Mutating a minibinder against a TtsA-like protein

The target is a TtsA-like glycoside hydrolase family 108 domain-containing protein from Sphingobacteriaceae.

Target sequence: MAEKITGINEGGYANNPSDKGGETFAGIARNFWPKWTGWKHIDRYKSDHKKAKESGKTKLSLAAWVNASAKVSTEPVRDLIVLFYKENFWIINKLDQINDQQLANSIYDFGVNSGKGRAVQFLEQLFGVKKDGIMDPEVIRLANNSNPEETLKKYNAAREASYRSWAVGDQAQFLKSWLSRLKPYKK

Starting binder: MITLDDLQSFYMRMYSFRMAYAAAASSGDKSLSKKERKRYRKRMKSMERAFDRLYQRYQEQQS

Predicted structure:
Amino acid sequence: MAEKITGINEGGYANNPSDKGGETFAGIARNFWPKWTGWKHIDRYKSDHKKAKESGKTKLSLAAWVNASAKVSTEPVRDLIVLFYKENFWIINKLDQINDQQLANSIYDFGVNSGKGRAVQFLEQLFGVKKDGIMDPEVIRLANNSNPEETLKKYNAAREASYRSWAVGDQAQFLKSWLSRLKPYKK
Amino acid sequence: MITLDDLQSFYMRMYSFRMAYAAAASSGDKSLSKKERKRYRKRMKSMERAFDRLYQRYQEQQS
Repeated sequence: MAEKITGINEGGYANNPSDKGGETFAGIARNFWPKWTGWKHIDRYKSDHKKAKESGKTKLSLAAWVNASAKVSTEPVRDLIVLFYKENFWIINKLDQINDQQLANSIYDFGVNSGKGRAVQFLEQLFGVKKDGIMDPEVIRLANNSNPEETLKKYNAAREASYRSWAVGDQAQFLKSWLSRLKPYKK
Repeated sequence: MITLDDLQSFYMRMYSFRMAYAAAASSGDKSLSKKERKRYRKRMKSMERAFDRLYQRYQEQQS
């Protein structure tokens, strides 16, 4: 459900030594989320790959092996990815209490790629209230009492301005991927 | 005070930027020019340096 909004959770396994996040899977960096329960399954896939490679049973890279292993229908990792994003970017900001589904989805998506606190600060700025990045009852009430179409338009305009601030040169070509994130959520 | 959430948020922003660049660079008729790719790499390096400074400050708080 929420995982289909961002697309970021579809990333594969990587372990680039220069990446301060360390091992990553589906956008989850081990150095920053070491307690994510999916890591025990990733570690098992890595162990299986080592055995298969040593016995000559596979020519797949570690990343290709882990990605394929995680997609097996009986493996729990996809469900654990869903739970990770839900807990860290949806539940923490109390998005179940936001009446407009499109606004909740937009806040969630912005939280994933720009920070859970920053996503709330952008909403707080629209209503001219304290920008502490905490989804408190006042912010929820303001959002739910506002015109949802107008609030969503303003929120997404603020997101677009943020994405454009990252661009260099001809922005249209750089921005296509980021701007596609402003699409409405599909069930 | 630098929190783990600050590091996580910055990292996700960098990851999102890398994903957007990769998508734009692989576009057929709309792929980035050589000049645009150089500008993107410079921006990415600047972000990485800013992250490294933030990460170092976080580590100093933990030790």

All structures and binding effects here are computed, not measured.

1. With Q8M/E36M/Y55H, predicted binding weakens relative to the starting design, which serves as the reference. There, binder Gln8 hydrogen-bonds to the backbone of target Phe32, and binder Tyr55 rests against target Lys20 and Phe32. The variant cannot be placed reliably, so damage to these contacts is only an inference.

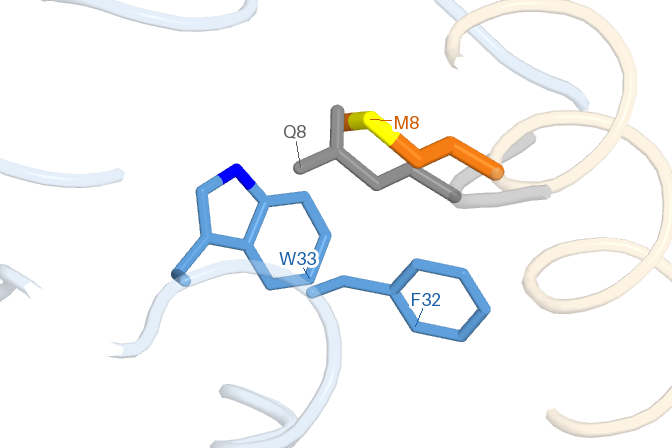
Q8M beside target Phe32 and Trp33, with the old side chain gray, the new one orange and target residues blue. Each close-up shows one of several predicted models, with close polar atoms joined by dashes; the description keeps to bonds found in a majority of the models.

2. If A20M/R39Y/F51H is made, the binder is expected to bind about as well as the reference. The longer binder Met20 keeps target Trp178 and reaches Ser177 and Arg181, while binder Tyr39 meets target Val168. Binder His51 keeps target Phe32 but loses Lys20. Gains and losses may cancel, and the reference stays.

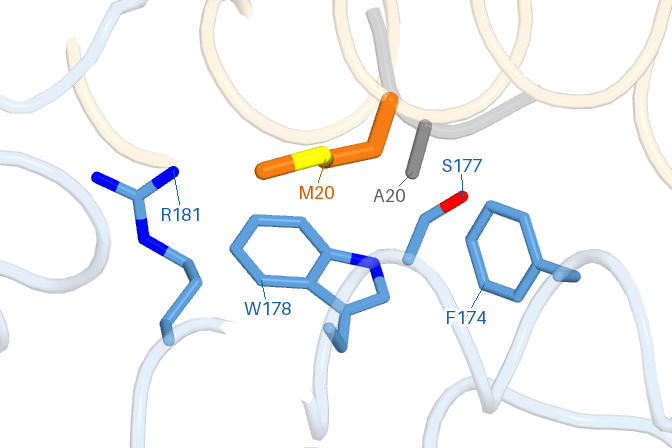
A20M among target Ser177, Trp178 and Arg181.

3. If L32V/E36A/R43K is tested, it is predicted to come out roughly level with the reference. Binder Lys43 lacks arginine's hydrogen bond to the target Trp166 backbone, and the shorter binder Val32 only grazes target Gln173 and Phe174. Either those contacts matter little or binder Ala36 compensates against target Asp170. Nothing carries forward.

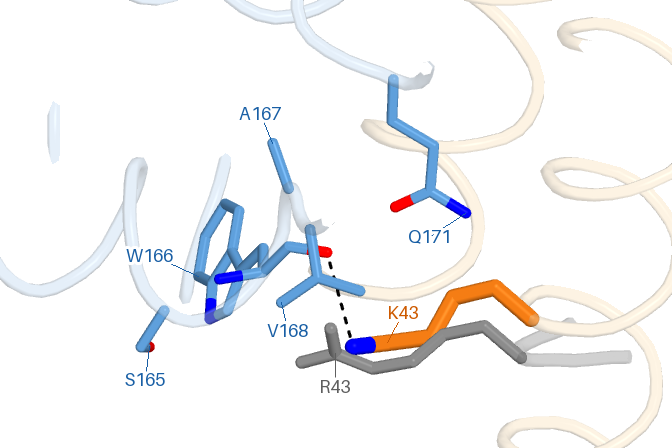
R43K near target Trp166, Val168 and Gln171.

4. Next to the reference, the Y11D/R18H/E36N variant is modelled to bind worse and is dropped. In the reference, target Asp19 has a hydrogen bond from binder Tyr11 and a salt bridge with binder Arg18. No dependable structure emerges, but replacing both partners, one with a like charge, plausibly suits this carboxylate poorly.

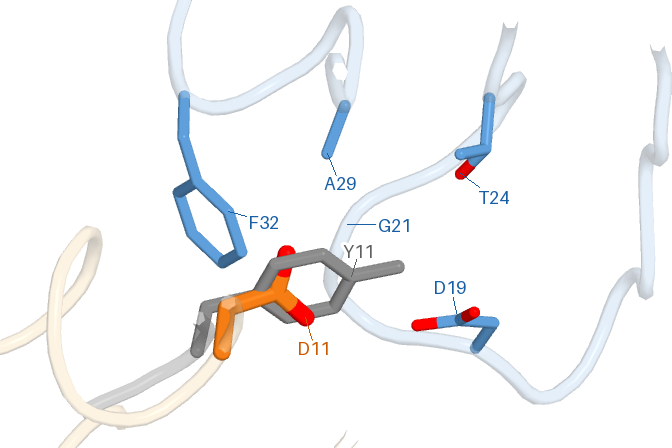
Y11D with target Asp19, Ala29 and Phe32.

5. According to the prediction, the Y11F/F51I/Y55E variant binds far worse than the reference, and it is discarded. Binder Phe11 lacks the hydroxyl that bonds to target Asp19, and the other mutations remove the rings covering target Lys20 and Phe32. The binding geometry is uncertain, and either loss could be responsible.

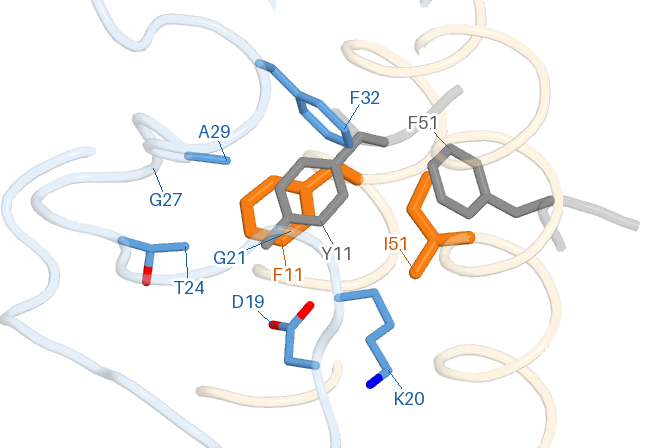
Y11F and F51I around target Asp19, Lys20 and Phe32.

6. With D5E/Y11H/R43Q, computed binding improves, and this variant becomes the reference. The smaller binder His11 preserves the hydrogen bond to target Asp19. Binder Glu5 keeps the salt bridge to target Lys116 and adds a bond to its backbone, while binder Gln43 moves to target Gln173. The binder shifts: its Asp6 pairs with target Arg118, and its Arg13 no longer crowds that positive charge. Better charge matching may help, though no mutation is isolated.

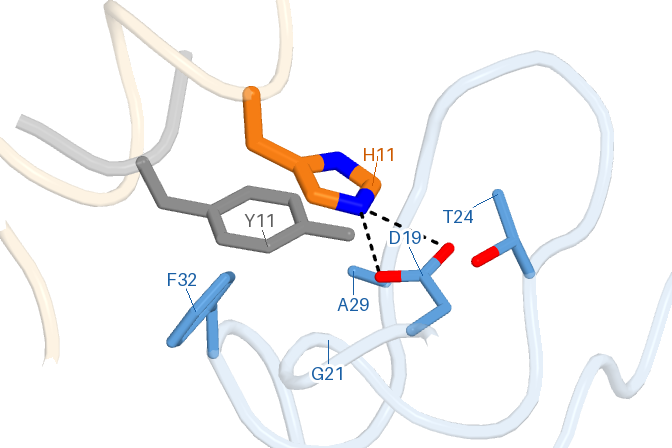
Y11H facing target Asp19, Thr24 and Phe32.

7. If A20R/K42R/E48R is made, the binder is predicted to bind about equally well. Binder Arg20 hydrogen-bonds to target Ser177, but binder Arg42 finds no lasting partner and binder Arg48 only brushes target Asn16 and Ser18. The added charges probably remain largely in solvent, and none is kept.

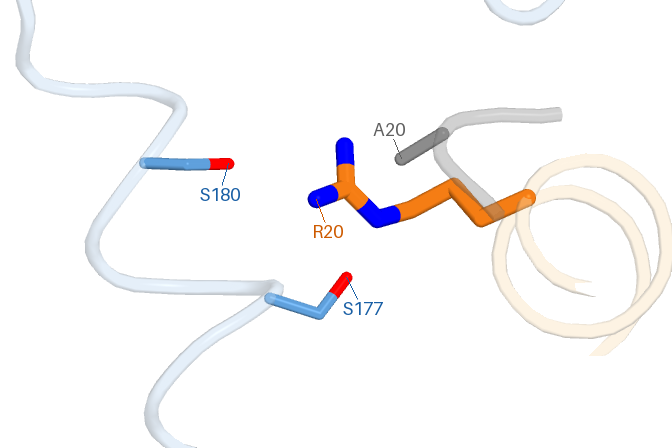
A20R beside target Ser177 and Ser180.

8. If D6Q/R13T/D52E is tested, it is expected to fall behind the reference, which therefore stands. Neutral binder Gln6 gives up the salt bridge to target Arg118. Binder Thr13 bonds to target Trp178 but lacks arginine's bond to the target Asn113 backbone. These losses seem to outweigh gains such as binder Glu52 settling against target Lys20.

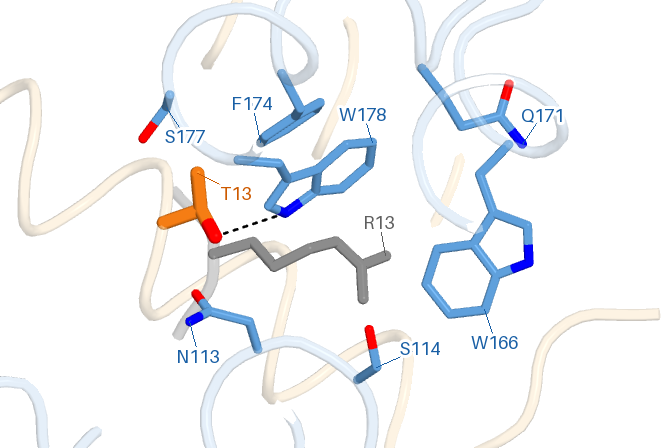
R13T among target Asn113, Phe174 and Trp178.

9. Next to the reference, the F10Y/M12F/Y15F variant has much the same predicted affinity and is not adopted. Binder Phe12 keeps methionine's largely hydrophobic surroundings and adds target Trp33. Binder Phe15 adds target Ile8 and Gly11, while binder position 10 leaves target Gln171. The site apparently accommodates extra aromatic packing without a net reward.

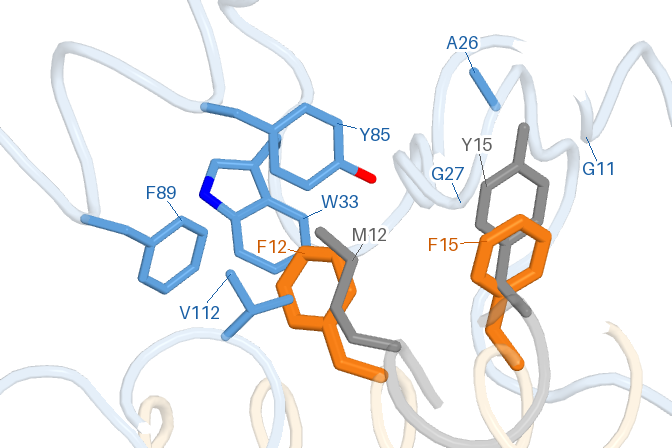
M12F and Y15F with target Gly27, Trp33, Tyr85 and Phe89.

10. According to the prediction, the H11I/S16Q/Y55V variant binds much worse than the reference, so it is set aside. Binder Ile11 cannot hydrogen-bond to target Asp19, and the short binder Val55 no longer reaches target Phe32, whose backbone also loses binder Gln8. Binder Gln16 gains a hydrogen bond to target Asn113, seemingly too little to compensate.

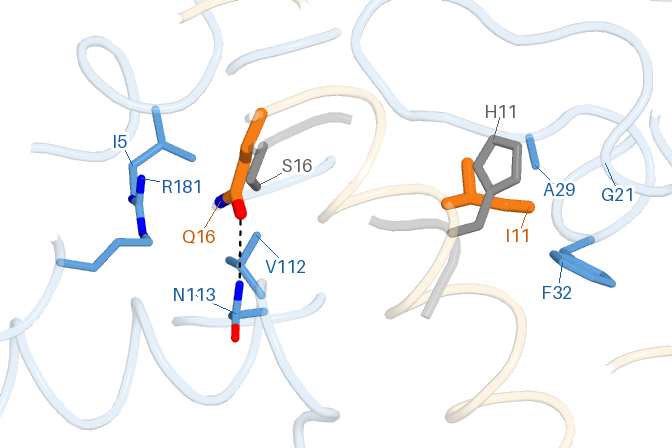
H11I and S16Q with target Phe32, Asn113 and Arg181.

11. With L4F/Q8K/F51D, modelled binding weakens sharply, and the reference stays. Binder Phe4 leans on target Phe32, but binder Lys8 loses glutamine's bond to that residue's backbone. Binder Asp51 replaces hydrophobic packing with a negative charge near target Asp19. Repulsion and the missing bond are both likely costs.

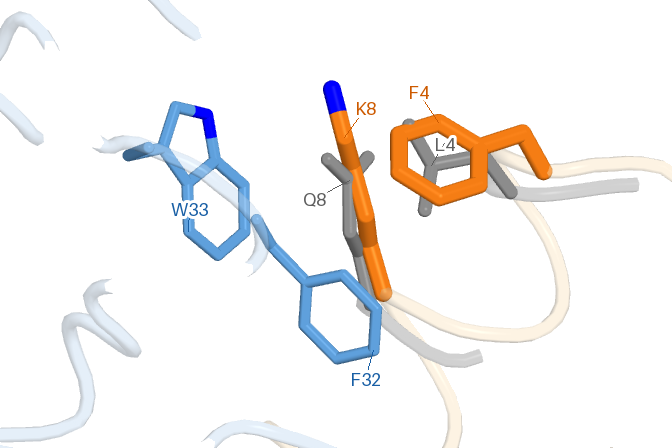
Q8K and L4F beside target Phe32 and Trp33.

12. If Y15F/Q43T/D52A is made, the binder is expected to hold the target about equally well. Binder Phe15 again reaches target Ile8, binder Thr43 hydrogen-bonds to target Gln173, and binder Ala52 touches target Lys20. Binder Gln8 loses its bond to the target backbone, perhaps offsetting these gains. The mutations are not retained.

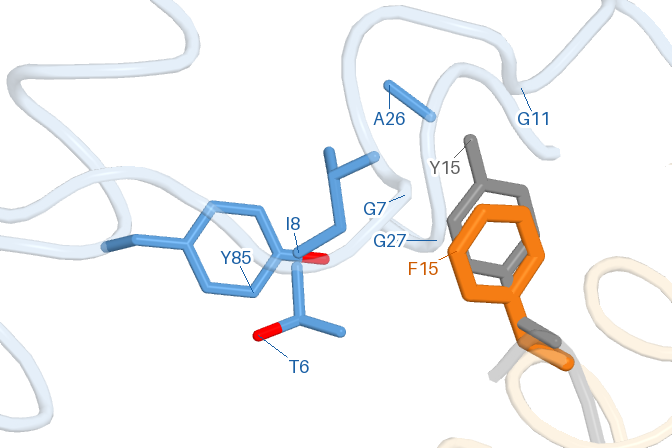
Y15F near target Ile8, Ala26 and Gly27.

13. If S16Q/A25L/R39A is tested, it should, by computation, come out ahead, making it the new reference. Where serine only skims target Asn113, the longer binder Gln16 lies against it and forms a hydrogen bond. Binder Leu25 and Ala39 make little or no contact, but the binder repositions, bringing its Phe17 and Tyr40 onto target Phe174. The new bond plausibly helps now that, unlike in variant 10, binder His11 and Tyr55 are intact, although the credit cannot be divided.

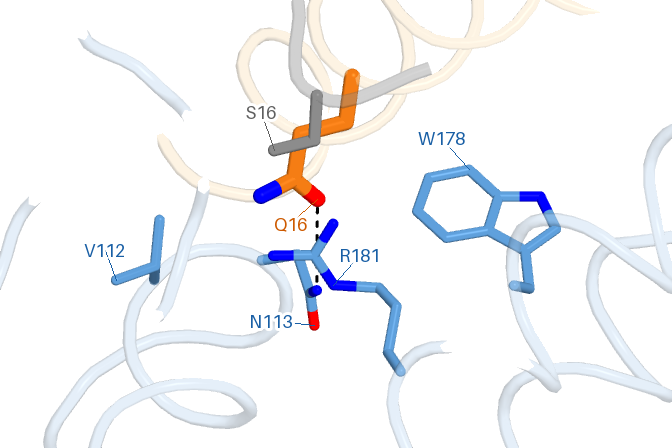
S16Q among target Asn113, Trp178 and Arg181.

14. Next to the reference, the F10A/H11Y/Q43K variant is predicted to bind worse and is dropped. Binder Tyr11 keeps the bond to target Asp19 and packs more widely, while binder position 10 stays out of contact. Binder Lys43 trades a hydrogen bond with target Gln171 for contact with Val168. The contacts do not clearly explain the decline.

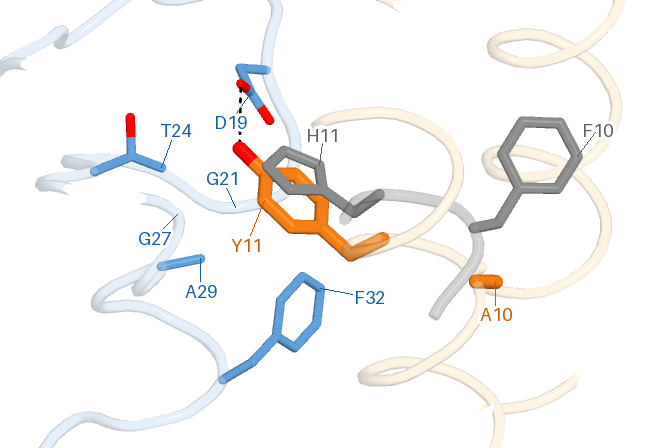
H11Y and F10A with target Asp19, Thr24 and Phe32.

15. According to the prediction, the E36Q/Q43T/Q56D variant binds much like the reference, which remains in place. Binder Thr43 touches target Gln171 without glutamine's hydrogen bond, suggesting that this bond is dispensable. Binder positions 36 and 56 hardly engage the target before or after.

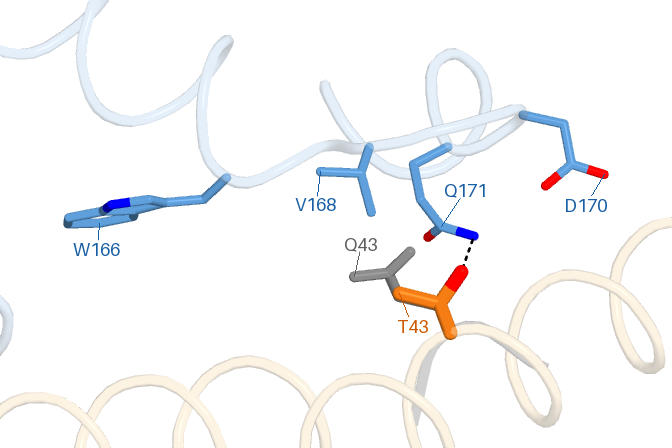
Q43T near target Val168, Asp170 and Gln171.

16. With F17L/E48R/F51L, predicted binding improves, and all three mutations are kept. Binder Leu17 retains target Phe174 but releases Trp178, and binder Leu51 covers target Lys20 and Phe32 as phenylalanine does. Binder Arg48 now meets target Ser18, and binder His11 adds target Thr24 and Ala29. Since E48R brings no evident gain in variant 7, the smaller leucines may allow a closer fit.

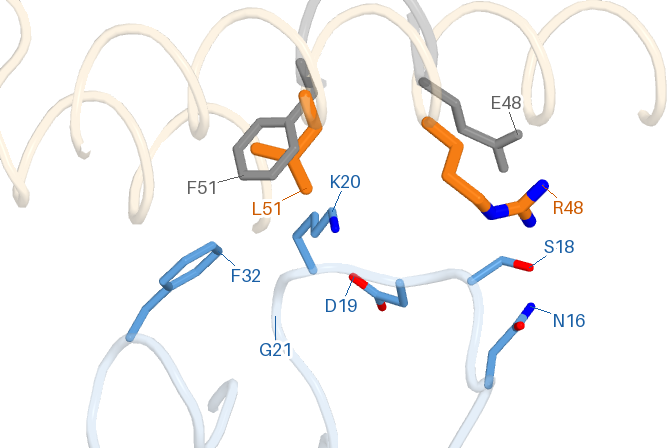
F51L and E48R around target Ser18, Lys20 and Phe32.

Variant 16 is the best overall and is predicted to bind far better than the start, with a confidently modelled interface. It combines D5E/Y11H/R43Q, S16Q/A25L/R39A and F17L/E48R/F51L.

Final binder: MITLEDLQSFHMRMYQLRMAYAAALSSGDKSLSKKERKAYRKQMKSMRRALDRLYQRYQEQQS

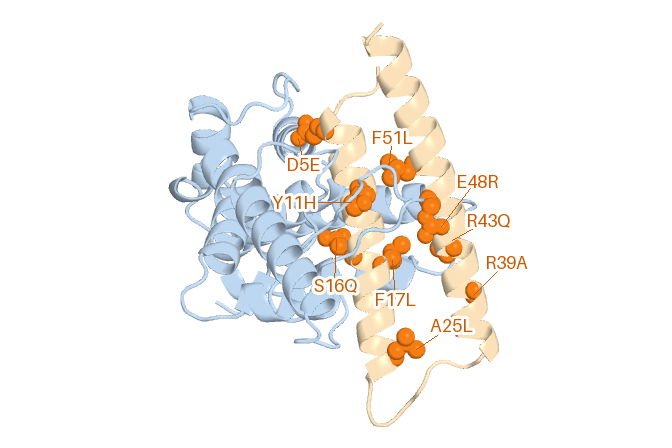
The final complex, with the target pale blue, the binder pale orange and mutated side chains as orange spheres.

On the binder's first helix, the predictions favor well-matched polar side chains. Acids at positions 5 and 6 pair with target Lys116 and Arg118, and glutamine at 8 bonds to the target Phe32 backbone. Position 11 needs a hydrogen-bond donor for target Asp19, with histidine appearing in better variants than tyrosine. Long polar side chains, binder Arg13 and Gln16, reach target Asn113.

The favored packing comes from methionine or phenylalanine at binder position 12, an aromatic ring at 15, binder Leu17 and Tyr40 against target Phe174, and binder Leu51 and Tyr55 over target Lys20 and Phe32. Binder position 43 tolerates several polar residues. The predictions argue against acids near target Asp19, a nonpolar binder residue 11, and replacing binder Gln8 or Tyr55. Each preference is inferred from mutations made in groups.